Interviewer: The target is a bacterial TfoX C-terminal domain-containing protein, with this sequence: MLRKGFQDRTVVSQSKGKLRNIGPVSLKWLVEIGVESVSDLEQIGSVEAFCKVRAMGHNPSLNFLYALEGALLDIDWRELSLEECASLRKSVAGIK

The starting minibinder is: SREEEVRRLIEEGRRLIREGAEELRRLAPESDYGDEVEELLSGMLDEARRRGASPEAIAEFLRQVRRFLAAEEEALEEAAAQ

A model of the two together, with the target as the first chain:
């Protein structure tokens, strides 16, 4: 992932369609917590969505967390910076 | 050539990622974290190559990978000591 700097942290609210990076199982989990659109995800954020899915008894992987953030940024999750990924991991590790 | 430099950096990156993931697995054998890190870093490296990243950009990414792995290994070692 080689995006320049951190200029792309702004959530891109351009999509009317599907959450990119998100497969069918992940979509079911998101629906269960009330997230059906990019707008819904924008309101709670990737960290809170991940934690809500985990609190429901699922065992989401860190790649699910990265996929959520990529969806908010409208990029492939593999384009996230390592700093972004480390920050996301630390955020969910502090919440049990 | 620049193509050969990219190939060398990708090979170095794959070795670095494999070795780092193996160390994370050793430090946290009951966790999937090592596997998750290997998938993440390999995916990022492969994406960079697919997008035609310059040798300079790949080299910078590998420096970031080294720092990331060192920090994660230190965190796991500290948690294990508790």
């Amino acid at each position: 992932m080689l995006r320049k700097g951190f200029q792309d942290r702004t959530v891109v609210s351009q999509s009317k369609g599907k959450l990119r990076n998100i497969g069918p199982v992940s979509l079911k989990w998101l629906v269960e917590i009330g997230v059906e659109s990019v707008s819904d995800l924008e309101q709670i954020g990737s960290v809170e969505a991940f934690c809500k899915v985990r609190a429901m008894g699922h065992n989401p992987s860190l790649n699910f967390l990265y996929a959520l953030e990529g969806a908010l940024l409208d990029i492939d999750w593999r384009e996230l910076s390592l700093e972004e990924c480390a920050s996301l991991r630390k955020s969910v590790a502090g919440i049990k | 050539s620049r193509e050969e430099e990219v190939r060398r950096l990708i090979e170095e990156g794959r070795r670095l990622i494999r070795e780092g993931a193996e160390e994370l697995r050793r430090l946290a054998p009951e966790s999937d974290y090592g596997d998750e890190v290997e998938e993440l870093l390999s995916g990022m490296l492969d994406e960079a190559r697919r997008r035609g990243a310059s040798p300079e950009a790949i080299a910078e990414f590998l420096r970031q990978v080294r720092r990331f792995l060192a920090a994660e290994e230190e965190a796991l070692e500290e948690a294990a000591a508790q």

Designer: Every structure and every verdict on binding here is computed rather than measured.

Interviewer: In predicted binding, is M44K an improvement or a regression over the starting design?

Designer: A regression, so the starting design remains our reference. The binder's Met44, in helix 2, lies against the target's Arg78, Leu80 and Leu82, and with lysine there no reliable complex is predicted. A charge beside those leucines may be hard to accommodate in this particular setting.

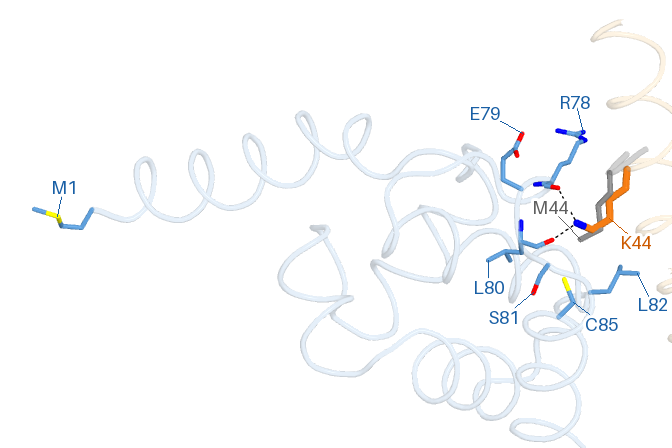
M44K beside the target's Arg78, Leu80 and Leu82, with the old side chain gray, the new one orange and target residues blue. Throughout, dashed lines are the polar contacts of just the one model drawn; the discussion ignores those that don't recur across predictions.

Interviewer: How is A53H+E72K expected to bind compared with the reference?

Designer: Far more weakly, with no dependable pose. The binder's Ala53 is a loop residue without lasting target contact, but its Glu72, in helix 3, forms a salt bridge with the target's Arg89. Lysine would turn that attraction into repulsion, a plausible cause, though the mutations aren't tested separately.

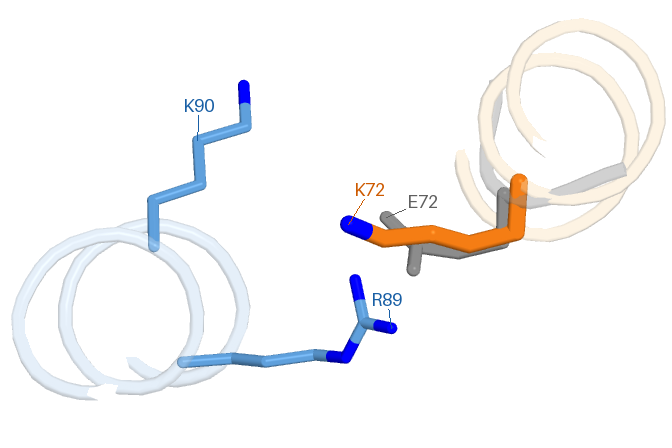
E72K laid onto the reference pose, near the target's Arg89 and Lys90.

Interviewer: Does L40W leave predicted affinity intact?

Designer: No, it drops sharply, and the binder's placement becomes uncertain. Its Leu40, in helix 2, nestles against the target's Tyr66, Trp77 and Cys85. Tryptophan is also hydrophobic, but probably too bulky for that space.

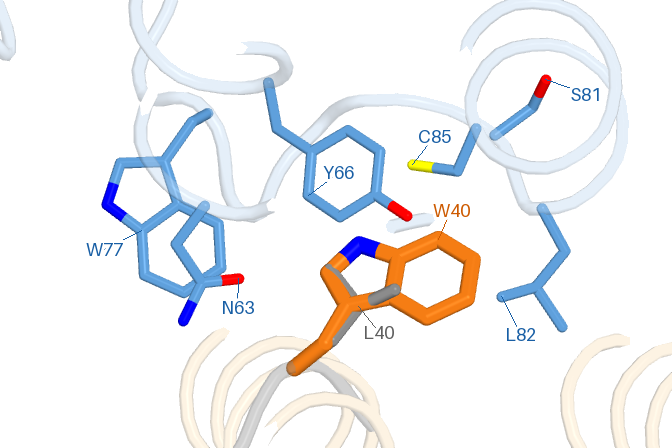
L40W superimposed on the reference pose, with the target's Tyr66, Trp77 and Cys85.

Interviewer: E39I+G43S: keep or toss, going by the predictions?

Designer: Keep; modelled binding improves, and this mutant becomes the reference. Both positions are in the binder's helix 2. Glu39 hydrogen-bonds to the target's Asn63, which Ile39 only grazes. Meanwhile, Ser43 rests against the target's Arg78, which Gly43 hardly reaches. A small side chain may fill a gap and steady the helix better than glycine, but neither mutation can take the credit alone.

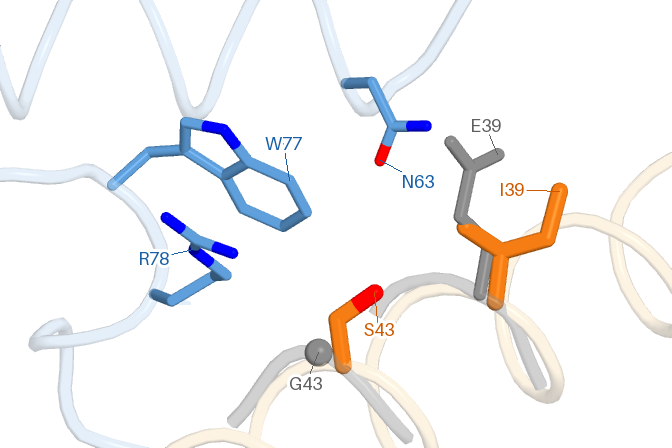
E39I+G43S with the target's Asn63, Trp77 and Arg78.

Interviewer: Should S31E+R51A go forward for affinity maturation?

Designer: No; it is predicted to undermine binding. Binder position 31, in a loop, makes no steady target contact with either side chain. Arg51, in helix 2, pairs with the target's Glu79, and alanine gives up that salt bridge with nothing in return. That is the likelier explanation.

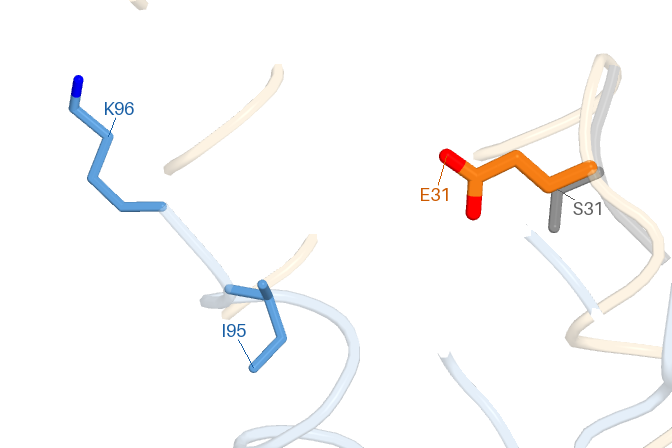
S31E with the target's Ile95 and Lys96.

Interviewer: Is L40K+E72Q predicted to gain affinity?

Designer: No, it loses a great deal, and no convincing complex emerges. Lysine puts a charge where the binder's Leu40 meets the target's Tyr66, Trp77 and Cys85, while glutamine removes the charge that pairs with the target's Arg89. Either could be damaging.

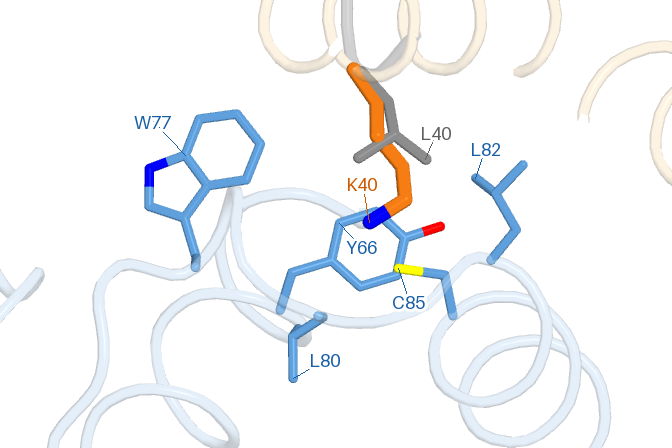
L40K overlaid on the reference pose, among the target's Tyr66, Trp77 and Cys85.

Interviewer: Is L41N a computed improvement or a regression?

Designer: A large regression. The binder's Leu41, in helix 2, sits against the target's Leu82, and the mutant has no trustworthy pose. Asparagine is shorter, polar and less suited to helices, so it presumably replaces that hydrophobic contact poorly.

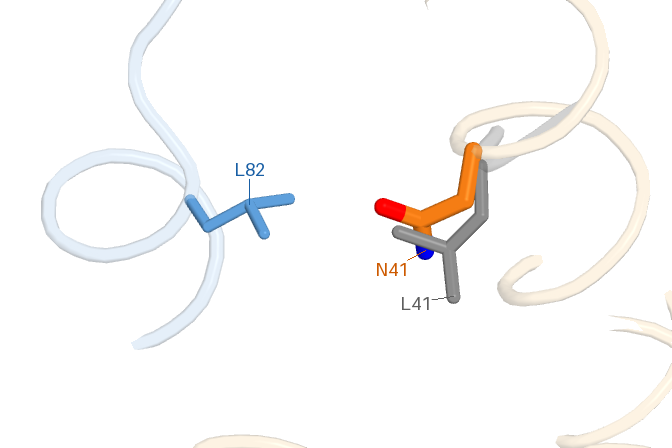
L41N placed on the reference pose, beside the target's Leu82.

Interviewer: Describe the predicted binding of E30F+R51P against the reference.

Designer: It is much weaker, with no settled pose. The binder's Glu30 is in a loop and makes no consistent target contact. Proline at 51 removes the salt bridge to the target's Glu79 and may also distort helix 2, since it lacks the backbone hydrogen that a helix uses. The phenylalanine could contribute too.

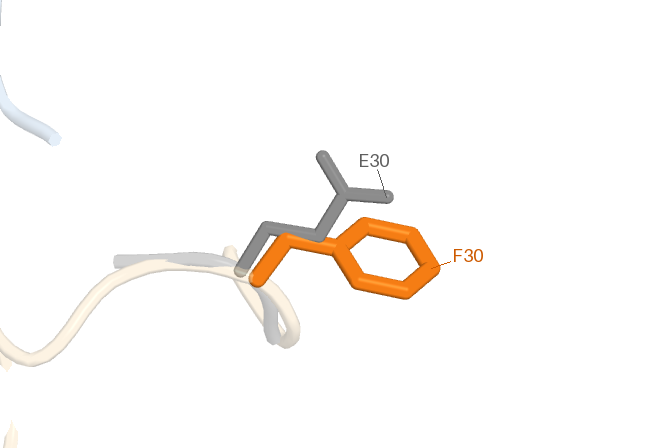
E30F laid onto the reference pose, with no target residue close enough to draw.

Interviewer: Does modelled affinity survive E47Y+E72R?

Designer: No, it falls steeply, and the complex can't be placed with confidence. In the reference, the binder's Glu47, in helix 2, forms a salt bridge with the target's Arg78, as Glu72 does with the target's Arg89. This mutant removes both acids and sets an arginine opposite Arg89. That repulsion is a reasonable suspect, and the pair tells us little about tyrosine alone.

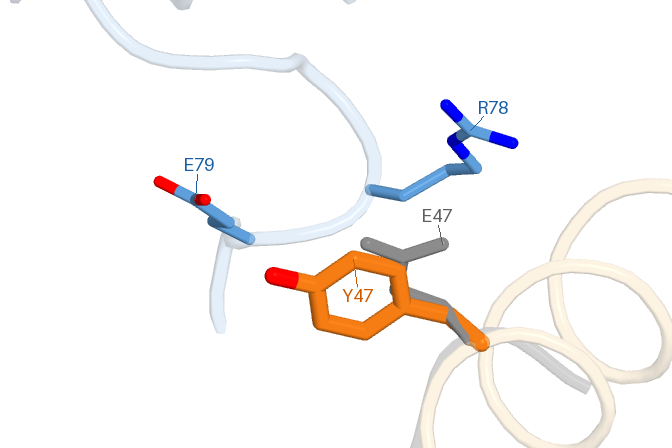
E47Y superimposed on the reference pose, near the target's Arg78 and Glu79.

Interviewer: R51Y+L76Q: keep or toss?

Designer: Toss; predicted binding is far worse, without a credible pose. Tyrosine can't reproduce the charge pairing of the binder's Arg51 with the target's Glu79. The binder's Leu76, in helix 3, has no regular target contact, so any effect there may come through the fold.

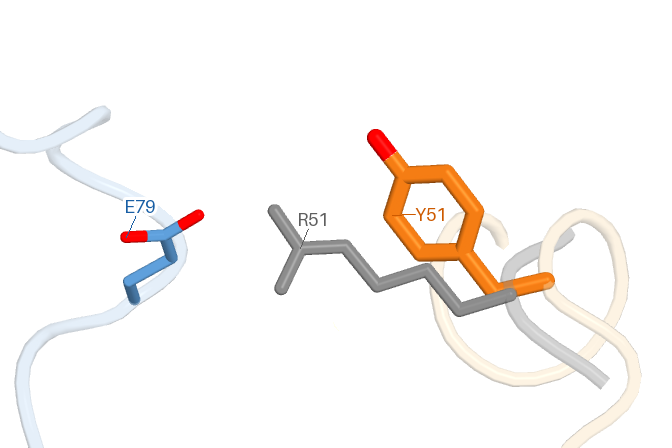
R51Y overlaid on the reference pose, beside the target's Glu79.

Interviewer: Do the predictions support taking S31E+S43W forward?

Designer: No; it seems to undermine binding badly, leaving the pose unresolved. The binder's Ser31 makes no stable contact, whereas its Ser43 lies right against the target's Arg78. Tryptophan may be too large there, although it isn't tested alone.

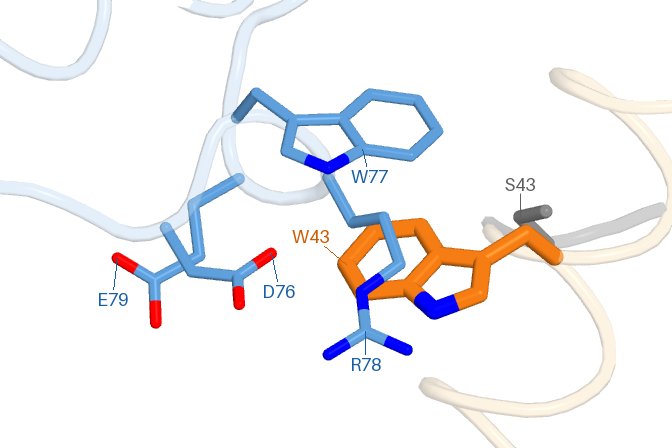
S43W placed on the reference pose, with the target's Asp76, Trp77, Arg78 and Glu79.

Interviewer: Is S31G+Q64M expected to raise affinity?

Designer: No, computed affinity drops a long way, and no reliable pose remains. The binder's Ser31 has no steady partner, and its Gln64, in helix 3, only brushes the target's Leu82. The contacts don't explain this loss.

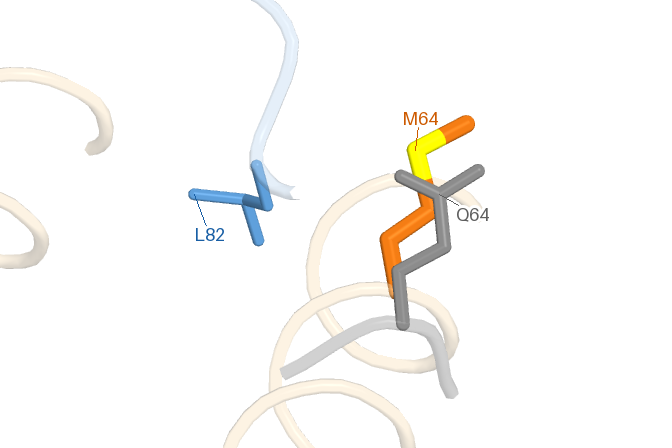
Q64M beside the target's Leu82.

Interviewer: Is Y33D an improvement or a regression in modelled binding?

Designer: A severe regression. The binder's Tyr33, in helix 2, lies against the target's Leu62 and Arg89 and hydrogen-bonds to that arginine. Aspartate scarcely reaches either, although the binder's Glu72 gains packing against Arg89. A complementary charge apparently can't replace the ring's reach and surface.

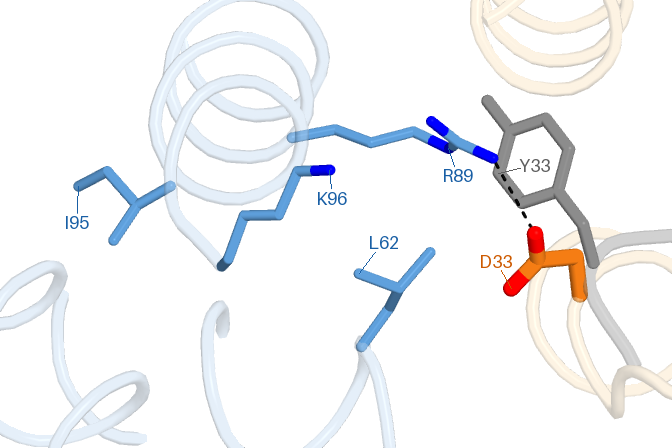
Y33D with the target's Leu62 and Arg89.

Interviewer: How does E30D+S43N compare with the reference in predicted binding?

Designer: It is far weaker and has no well-defined pose. The first mutation shortens a binder loop side chain that makes no lasting contact. The second enlarges the one touching the target's Arg78. Crowding at 43 would fit the tryptophan result, but both come paired with another mutation.

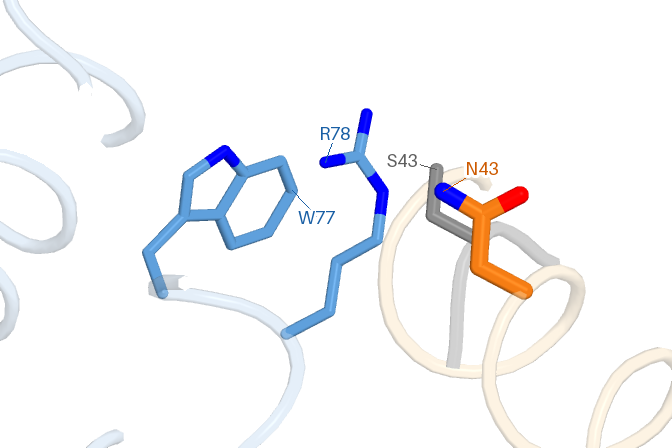
S43N near the target's Trp77 and Arg78.

Interviewer: Does L41I+E72R preserve the expected affinity?

Designer: No, it drops, and the binder docks differently. Its Leu41 contact with the target's Leu82 and its Glu72 bridge to the target's Arg89 both disappear. Instead, Ile41 meets the target's Leu27, and Arg72 forms a salt bridge with the target's Glu36. The reversed charge may favor this other site, but the reference stays ahead.

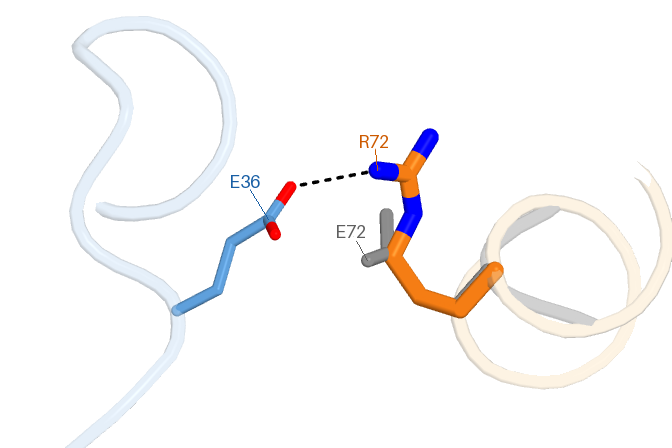
E72R with the target's Glu36, the old binder laid onto the new pose.

Interviewer: And M44K on the current reference, which carries E39I+G43S: keep or toss?

Designer: Keep; predicted binding improves, making this the new reference. Like methionine, the binder's Lys44 lies along the target's Arg78 and Leu82, but it adds hydrogen bonds to the backbone of Arg78 and Leu80. The binder's Phe68 loses contact with the target's Ala86. Lysine seems to suit the site by offering a greasy stem and a tip that reaches backbone carbonyls. The same mutation does worse in the starting design, so its value depends on E39I+G43S, though the contacts don't show why.

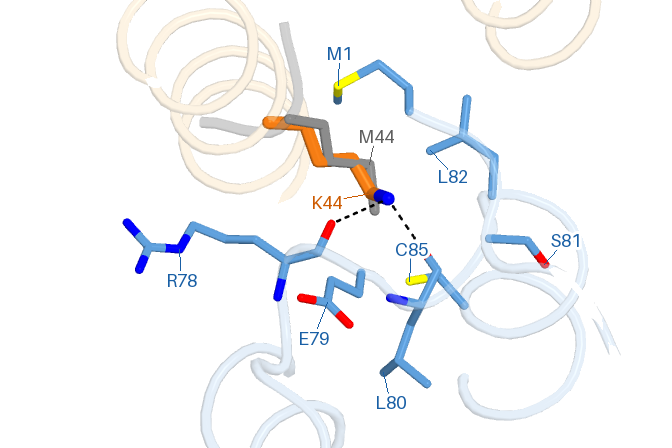
M44K with the target's Arg78, Leu80 and Leu82.

Interviewer: Should Y33E+S43W advance?

Designer: No; modelled binding suffers greatly. The binder's Glu33 still touches the target's Leu62 and trades tyrosine's packing and hydrogen bond with Arg89 for a salt bridge. Trp43 touches the target's Arg78 but loses serine's contact with Trp77. Elsewhere, the binder's Glu47 loses its hold on Arg78, and its Glu36 shifts from Leu62 to Asn63. New packing by the binder's Phe68 on Ala86 and Glu72 on Arg89 evidently doesn't compensate.

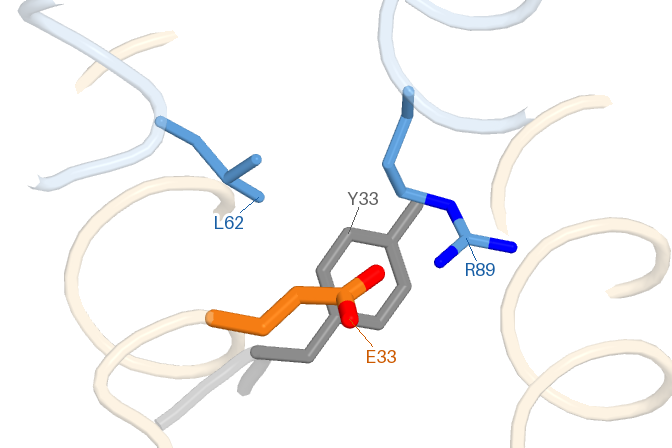
Y33E with the target's Leu62 and Arg89.

Interviewer: Is E47Y by itself a predicted gain in affinity?

Designer: Yes, and it becomes the reference. The binder's Glu47 packs and pairs with the target's Arg78, whereas Tyr47 spreads across Asp76, Arg78 and Glu79 and hydrogen-bonds to Glu79. A broad neutral ring probably suits this partly acidic patch, enough to outweigh losing both that salt bridge and the binder's Arg51 bridge to Glu79. This points toward E72R in the earlier pair, although Lys44 is also new since then.

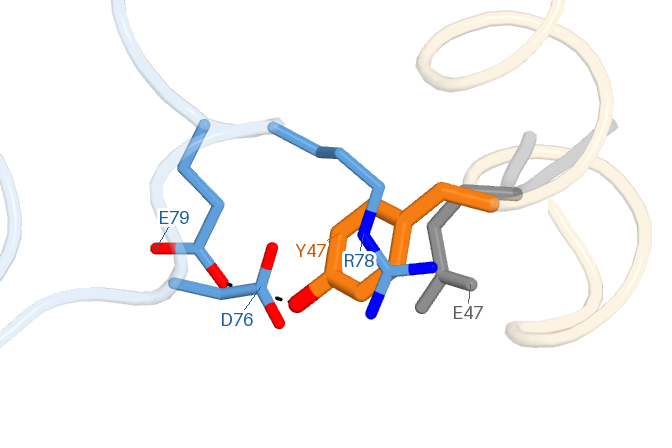
E47Y with the target's Asp76, Arg78 and Glu79.

Interviewer: Is Y33E alone an improvement or a regression in the predictions?

Designer: A regression. The binder's Tyr33 covers the target's Leu62 and Arg89, while glutamate makes only glancing contact with Arg89. The binder's Glu36 also loses its hydrogen bond to the Leu62 backbone. As with aspartate, an acid seems a poor substitute for the ring.

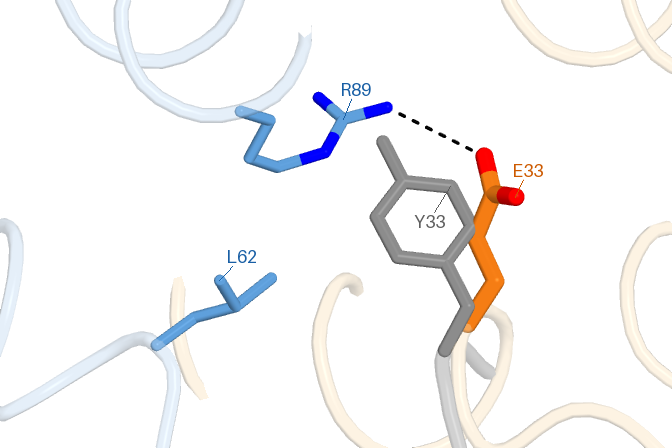
Y33E beside the target's Leu62 and Arg89.

Interviewer: Which design comes out best overall?

Designer: The one carrying E39I+G43S+M44K+E47Y. It has a confidently modelled interface and is predicted to bind far better than the start. Its sequence is: SREEEVRRLIEEGRRLIREGAEELRRLAPESDYGDEVEILLSSKLDYARRRGASPEAIAEFLRQVRRFLAAEEEALEEAAAQ

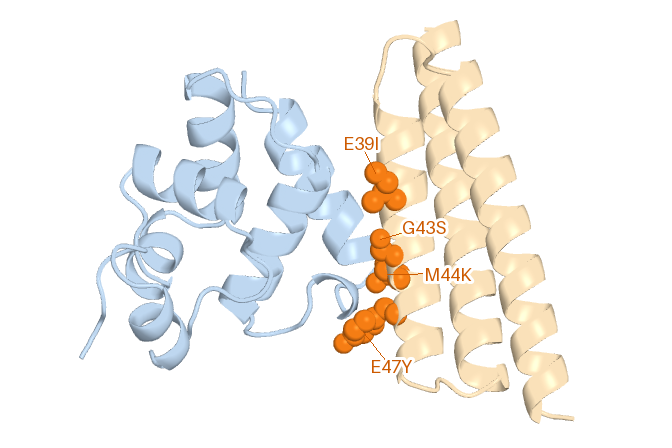
The whole final complex, with the target pale blue, the binder pale orange and side chains that differ from the start as orange spheres.

Interviewer: What does this target want from a binder?

Designer: The predictions favor a hydrophobic center on the binder's helix 2, with Leu40 against the target's Tyr66, Trp77 and Cys85, and Leu41 against the target's Leu82, joined by Phe68 from helix 3. On one flank, they favor an aromatic ring at binder position 33 over the target's Leu62 and Arg89. The binder's Glu36 bonds to the Leu62 backbone, and its Glu72 pairs with Arg89.

On the other flank, they favor a small serine at 43 against the target's Trp77 and Arg78, a lysine at 44 reaching the target backbone, and a tyrosine at 47 across Asp76, Arg78 and Glu79. The lysine helps only with Ile39 and Ser43 in place.

They argue against tryptophan at 40, asparagine at 41 and acids at 33. Less certainly, because these mutations come in pairs, they also discourage a charge at 40, larger side chains at 43, a positive charge at 72, and replacing Arg51 while it is the residue holding the target's Glu79.